Student: How can an antibody grip a site that mixes greasy side chains, which favor burial, with charged ones, which need water or a partner? The target is a HeH/LEM domain-containing protein from Burkholderiales.

Target: MEQVETMKVKSSDSATQGDFVLINKSDFNAEVHELFDPNGVTKKAMNVEEIKAALAAKNIVIPDGVTKKADLQALLDAANQENK

Starting Fv: VH: DVQLQESGPSLVKPSQTLSLTCSVTGDSITNKYWSWIRKFPGNRLEYMGYVLNDTIKLYNPSLKSRISITRDTSKNQYYLDLNSVTTEDTATYYCANVYQNYWGQGTLVTVSA VL: DIVLTQSPATLSVTPGNSVSLSCRASQSVENRLHWYQQKSHESPRLLIKAANTLASGIPSRFSGSGSGTDFTLSINSVETEDFGMYFCQQRYSQITTFGGGTKLEIK

Co-folded model of the target and the binder:
């Protein structure tokens, strides 16, 4: 029977790990972990490289000159409208 | 479900501007990839470009400054304008979102004197 | 531009036989190669996405393989509704391009 308490923290690699990972509470380190709020709309702000990796996984080509994070995020947000 | 329908003239004279409308029903066009693709006689397909929003657009370099793709979110429509057409622009024009696999039925536009 | 060369241009086959269609890219497109079918007077129909992933609603007799520059669409036991044009499309470069197509026709 497992008795290890866990908690959700924000993922450092959303493209491969999703929005959160589970860690033991005893392993929490505020210098490197950020608490995941399941009630928050933390579509975590991805960095540029995370956004590019997500676009590549969806086969979305990034236009020349689109380098600003906000524009790359707009490309990814539109790509999350995949066919059902 | 999402449906796309092309509309516009079937005949355009050389040197004029070809203008087409894509009407989208079943979903908002906001923040989605809206493309134009054409098929020439002889079955060659050409991707013309897309509009995502008023800032982010992609145009095929082969069309240079002749092409403009715009949208009107209040009408849920997006548009193709192709300037200075020649008979070589005769093709079936499709509106599409290729990333979400939505296609219109296509409209034949003939450029002829 | 990335040129996609499809071969053969025309492929005649008796229903029930299997076929393979080739698409070769002028440079690597990784796995960002898609396959479409287009019948007369219809819009293109997506068959295979990302080289080898079957699109929703497509029969399992269709399959795709390859990566980089050399790609194949396979149709196991061709049916009469499969006749028509087949196109490959790359989504690697900022402007997607299509191959010249292969016509699959009844022998």
């Amino acid at each position: 029977m497992e008795q290890v308490e866990t908690m959700k923290v924000k993922s450092s690699d959303s493209a491969t790990q999703g929005d959160f990972v589970l860690i033991n509470k005893s392993d929490f380190n505020a210098e490197v972990h950020e608490l995941f709020d399941p009630n928050g709309v933390t579509k975590k702000a991805m960095n540029v490289e995370e956004i590019k990796a997500a676009l590549a996984a969806k086969n979305i080509v990034i236009p020349d000159g689109v380098t600003k994070k906000a524009d790359l995020q707009a490309l990814l947000d539109a790509a999350n409208q995949e066919n059902k | 479900d999402v449906q796309l329908q092309e509309s516009g003239p079937s005949l355009v004279k050389p040197s004029q501007t070809l203008s087409l409308t894509c009407s989208v029903t079943g979903d908002s066009i906001t923040n989605k990839y809206w493309s134009w693709i054409r098929k020439f006689p002889g079955n060659r397909l050409e991707y013309m470009g897309y509009v995502l929003n008023d800032t982010i657009k992609l145009y095929n370099p082969s069309l240079k400054s002749r092409i403009s793709i715009t949208r009107d979110t209040s009408k849920n429509q997006y548009y193709l304008d192709l300037n200075s057409v020649t008979t070589e622009d005769t093709a079936t024009y499709y509106c599409a979102n290729v990333y979400q696999n939505y296609w219109g039925q296509g409209t034949l536009v003939t450029v002829s004197a | 531009d990335i040129v996609l060369t499809q071969s053969p241009a025309t492929l005649s086959v008796t229903p029930g036989n299997s076929v393979s269609l080739s698409c070769r890219a002028s440079q690597s497109v990784e796995n960002r190669l898609h396959w479409y079918q287009q019948k007369s007077h219809e819009s293109p129909r997506l068959l295979i996405k990302a080289a080898n992933t079957l699109a929703s609603g497509i029969p399992s007799r269709f399959s795709g393989s390859g990566s980089g520059t050399d790609f194949t669409l396979s149709i196991n036991s061709v049916e009469t509704e499969d006749f028509g044009m087949y196109f490959c499309q790359q989504r690697y470069s900022q402007i997607t391009t299509f191959g010249g197509g292969t016509k699959l026709e009844i022998k």

Tutor: The structures and binding outcomes here are computed predictions, not measurements. Numbering is sequential along each chain; binder residues carry VH or VL, and all others are the target's.

Initially, VH Y33 lies against I60, L75, A78 and A79, while VH L52 covers A74, L75 and A78. Among the polar residues, VH Q100 meets Q81 and E82, and VL R32 meets N59.

Student: What does the first trial, VH Y99D, do?

Tutor: It is expected to hurt. The tyrosine rests against I60, whereas the aspartate variant cannot be placed reliably. A charge probably makes a poor neighbor for that hydrocarbon. The start remains the incumbent.

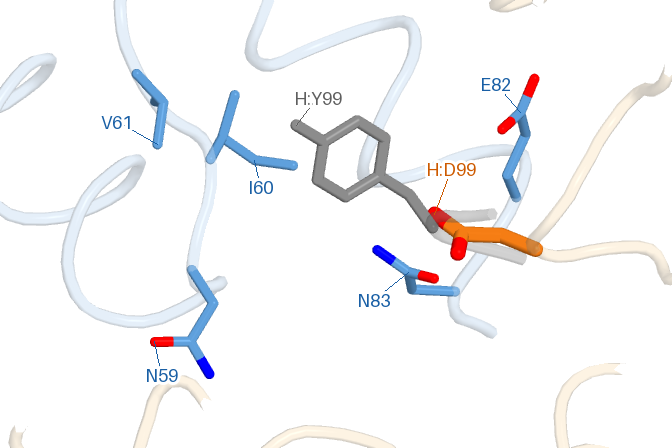
VH Y99D near target I60 and E82, with the old side chain gray, the new one orange and target residues blue. The close-ups each come from a single predicted structure, whose polar contacts are dashed; the text counts only contacts that most of the models share.

Student: And VH N31G with VH Y33R?

Tutor: This pair is expected to help and becomes the incumbent. VH R33 gives up the tyrosine's hydrophobic contacts to lie against E82, forming a salt bridge and a backbone hydrogen bond. VH position 31 only grazes A78 and Q81 either way. Charge pairing is the likelier cause, though the changes come together.

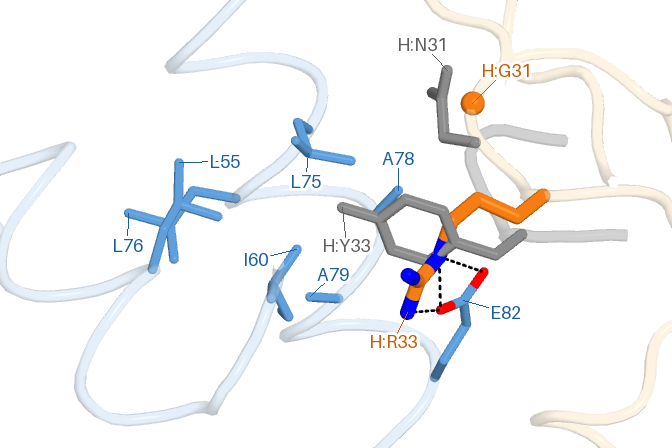
VH Y33R and VH N31G with target I60, L75, A78 and E82.

Student: What about VH R33I, VH N101K and VL R32Y?

Tutor: Together they are expected to hurt. VH I33 reaches L75 and A78 but forfeits the bonds to E82. VH K101 merely brushes K84, and VL Y32 adds a hydrogen bond to the A57 backbone, apparently too little compensation.

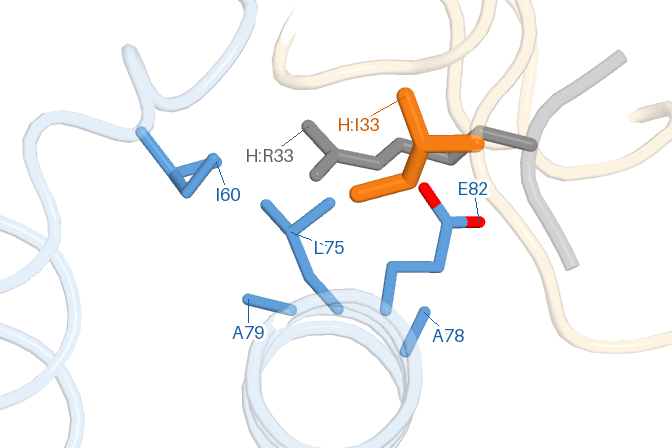
VH R33I with target L75, A78 and E82.

Student: Suppose VH R33I comes with VH V98G and VL Q94N?

Tutor: That is also expected to hurt. VH I33 contacts I60, L75 and A78, and both it and VH G98 make backbone hydrogen bonds to E82. However, the salt bridge is gone, and the shorter VL N94 loosens contact with V61. Either loss could matter.

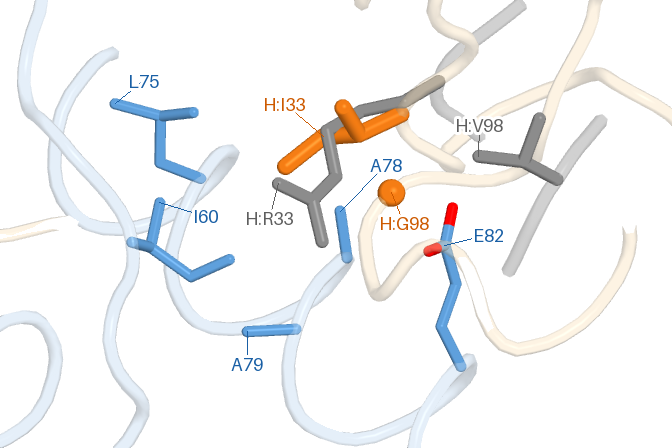
VH R33I and VH V98G with target I60, L75, A78 and E82.

Student: How does VL R32Y fare alone?

Tutor: It is expected to make little difference, so the incumbent stays. Tyrosine sits against N59 as arginine does, suggesting that this contact needs no positive charge.

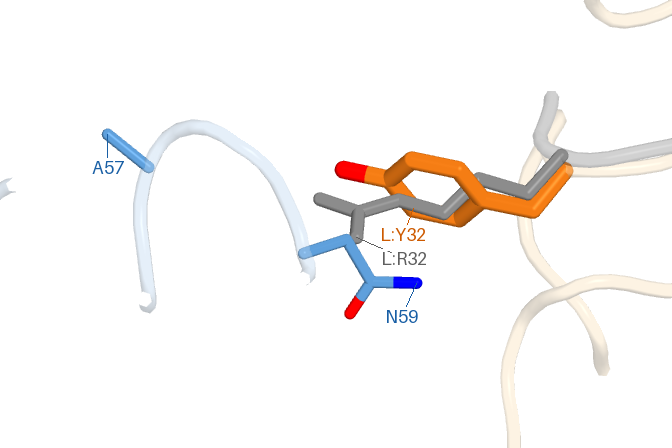
VL R32Y near target A57 and N59, with the old binder overlaid on the new pose.

Student: What happens with VH R33I, VL R32W and VL Y92G?

Tutor: The combination is expected to hurt and is dropped. VH I33 again trades the E82 salt bridge for L75 and A78. VL W32 meets A57 and N59, but VL G92 loses the tyrosine's contact with N59. The binder also shifts on the target, making blame hard to assign.

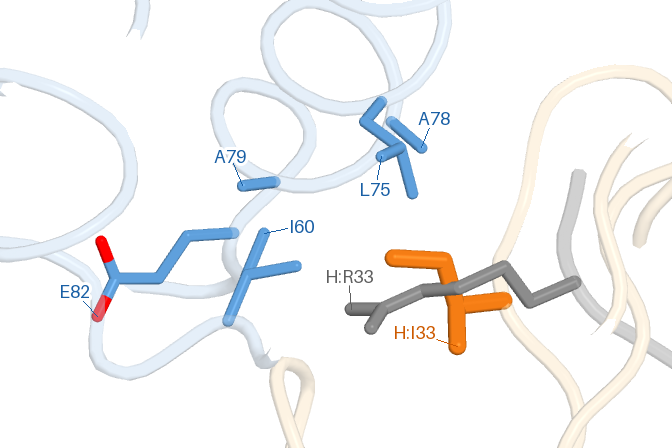
VH R33I with target I60, L75, A78 and E82.

Student: What follows from VH T55S, VH Y99M and VL R32W?

Tutor: These are expected to help, and all are carried forward. The broad ring of VL W32 spans K58 as well as N59. VH M99 keeps the tyrosine's contact with E82, which VH K32 now joins, while VH S55 eases away from D71. No single change can be credited.

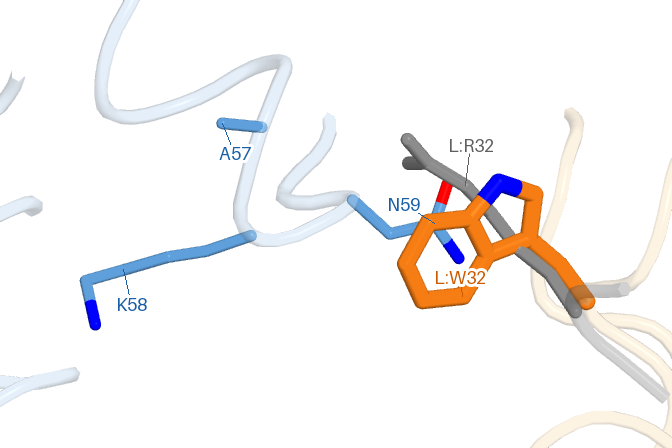
VL R32W near target A57, K58 and N59, with the old binder overlaid on the new pose.

Student: And VH L52E, in CDR-H2?

Tutor: This is expected to hurt badly. Leucine covers L75 and A78 on the target's helix; with glutamate, no dependable binding arrangement emerges. Burying a carboxylate against those nonpolar residues would probably strip away its water without offering a partner.

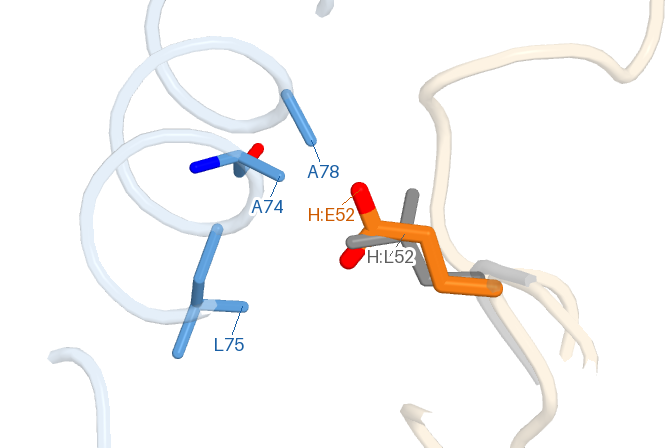
VH L52E near target A74, L75 and A78, with the variant overlaid on the earlier design's pose.

Student: What does VH R33K do in CDR-H1?

Tutor: Although it keeps the charge, it is expected to hurt greatly. Lysine only skims L75 and E82, losing the arginine's bonds. The binder shifts, VH K32 and VH Q100 leave E82, and VL W32 leaves N59. Arginine's reach and flat guanidinium group, which can donate several hydrogen bonds, seem to matter beyond charge alone.

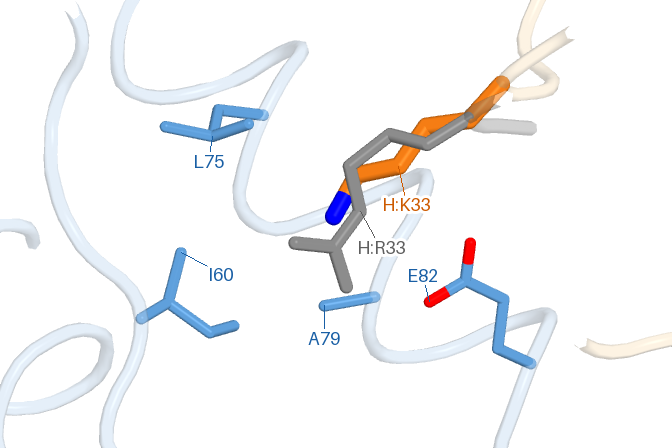
VH R33K with target I60, L75, A79 and E82.

Student: How about VH G31A, VH L52F and VL Y92L?

Tutor: They are expected to hurt. VH F52 adds A74 to the leucine's contacts, while VH A31 and VL L92 remain peripheral. Meanwhile VH R33 loses its close fit and backbone hydrogen bond to E82. Extra bulk nearby may unsettle the arginine.

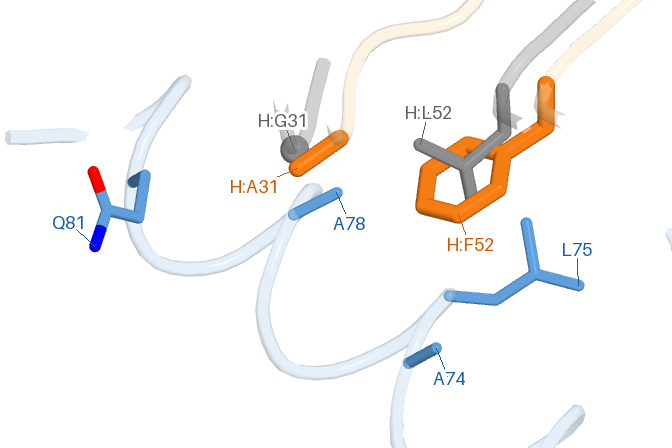
VH L52F and VH G31A with target A74, L75, A78 and Q81.

Student: And VH T30R with VH I56Y?

Tutor: That pair is expected to hurt severely. In the incumbent, VH T30 brushes Q81 and VH I56 nestles against V66 and D71. The variant cannot be positioned with confidence, so crowding by the tyrosine is only a guess.

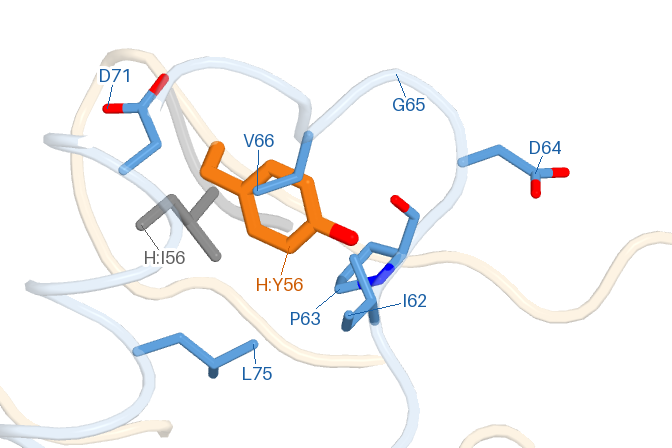
VH I56Y near target P63, V66 and D71, with the variant overlaid on the earlier design's pose.

Student: What comes of VH R33I, VH Y50N and VL S93T?

Tutor: These too are expected to hurt badly. They remove the arginine paired with E82 and a ring lightly touching V61, P63 and L75; VL S93 has no stable contact to lose. The variant's placement is uncertain, but the result fits the other trials that replace VH R33.

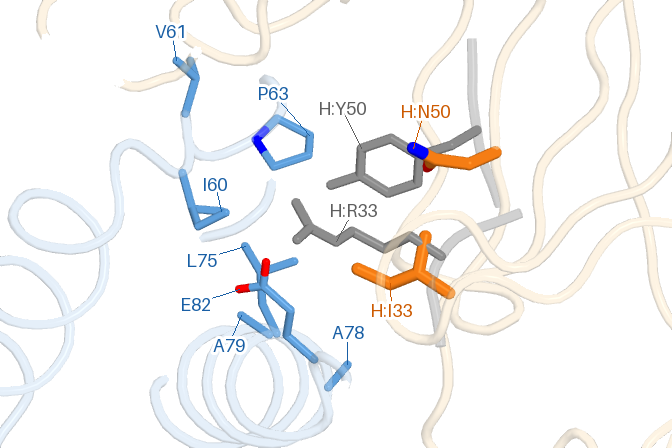
VH R33I and VH Y50N with target V61, P63, L75 and E82.

Student: How do VH G31D and VH I56L fare?

Tutor: They are expected to hurt, leaving the incumbent in place. VH L56 adds P63 and L75 to the isoleucine's contacts, VH S55 gains a hydrogen bond to D71, and VH D31 grazes A78 and Q81 as glycine does. The contacts do not explain the setback.

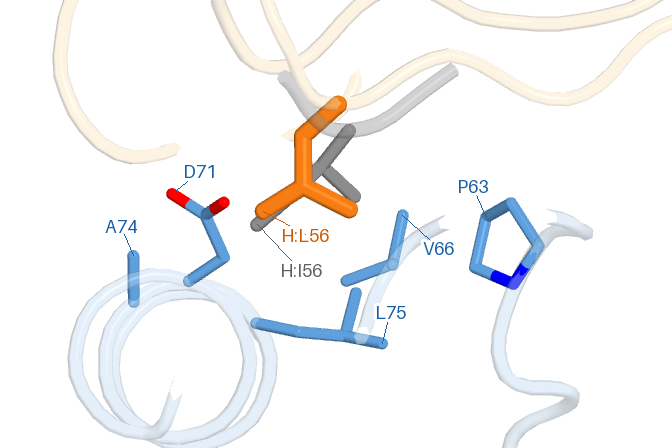
VH I56L near target P63, V66, D71 and L75, with the old binder overlaid on the new pose.

Student: What about VL S93G?

Tutor: On its own it is expected to help, giving a new incumbent. Serine makes no lasting contact and glycine only brushes V61, too little to explain the gain. Glycine's backbone freedom may let CDR-L3 settle more comfortably.

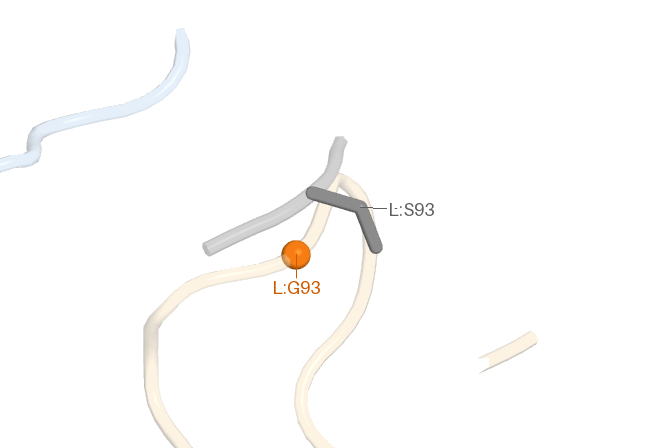
VL S93G, with no target residue close enough to be drawn.

Student: And VH R33K, VH S55T and VL R91K?

Tutor: This set is expected to hurt greatly. VH K33 again loses the bonds to E82, and VH K32 slips off that residue. VL K91 preserves the backbone hydrogen bond to N59, and VH T55 stays marginal. New CDR-H3 contacts with A79 and N83 apparently cannot replace VH R33.

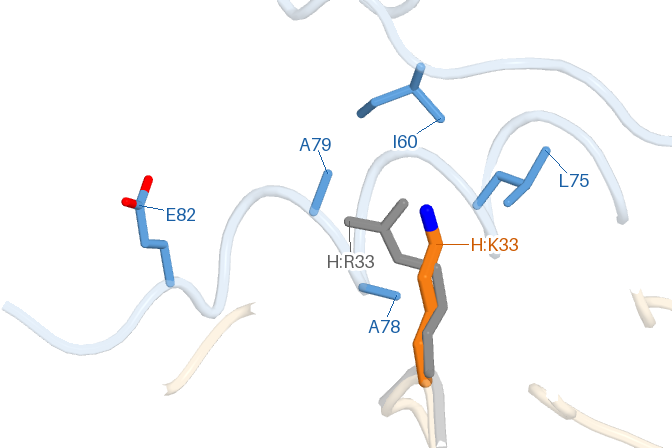
VH R33K with target I60, L75, A78 and E82.

Student: Which design is best overall?

Tutor: The incumbent carrying VH N31G, VH Y33R, VH T55S, VH Y99M, VL R32W and VL S93G. It is predicted to bind far better than the start, with a confidently modelled interface.

Final Fv: VH: DVQLQESGPSLVKPSQTLSLTCSVTGDSITGKRWSWIRKFPGNRLEYMGYVLNDSIKLYNPSLKSRISITRDTSKNQYYLDLNSVTTEDTATYYCANVMQNYWGQGTLVTVSA VL: DIVLTQSPATLSVTPGNSVSLSCRASQSVENWLHWYQQKSHESPRLLIKAANTLASGIPSRFSGSGSGTDFTLSINSVETEDFGMYFCQQRYGQITTFGGGTKLEIK

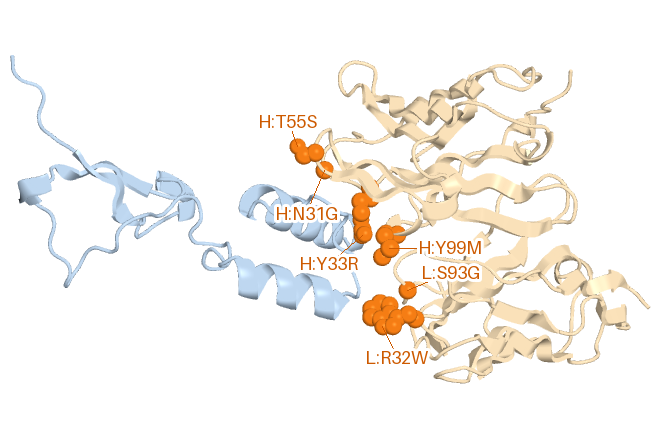
The whole final complex, with the target pale blue, the binder pale orange and side chains that differ from the start as orange spheres.

Student: So what does this target want from a binder?

Tutor: The predictions favor arginine at VH 33 paired with E82, surrounded by VH K32, VH M99 and VH Q100. They favor aliphatic side chains in CDR-H2: VH L52 on L75 and A78, VH I56 on V66 and D71, and VH L58 on P63. VL 32 accepts an aromatic ring beside N59, which also bonds to the backbone of VL R91, and glycine is preferred over serine at VL 93.

They disfavor lysine at VH 33, every tested combination with isoleucine there, and the acidic changes at VH 52 and VH 99. Aromatic rings at VH 52 and VH 56 also look unpromising, though each appears only alongside other changes.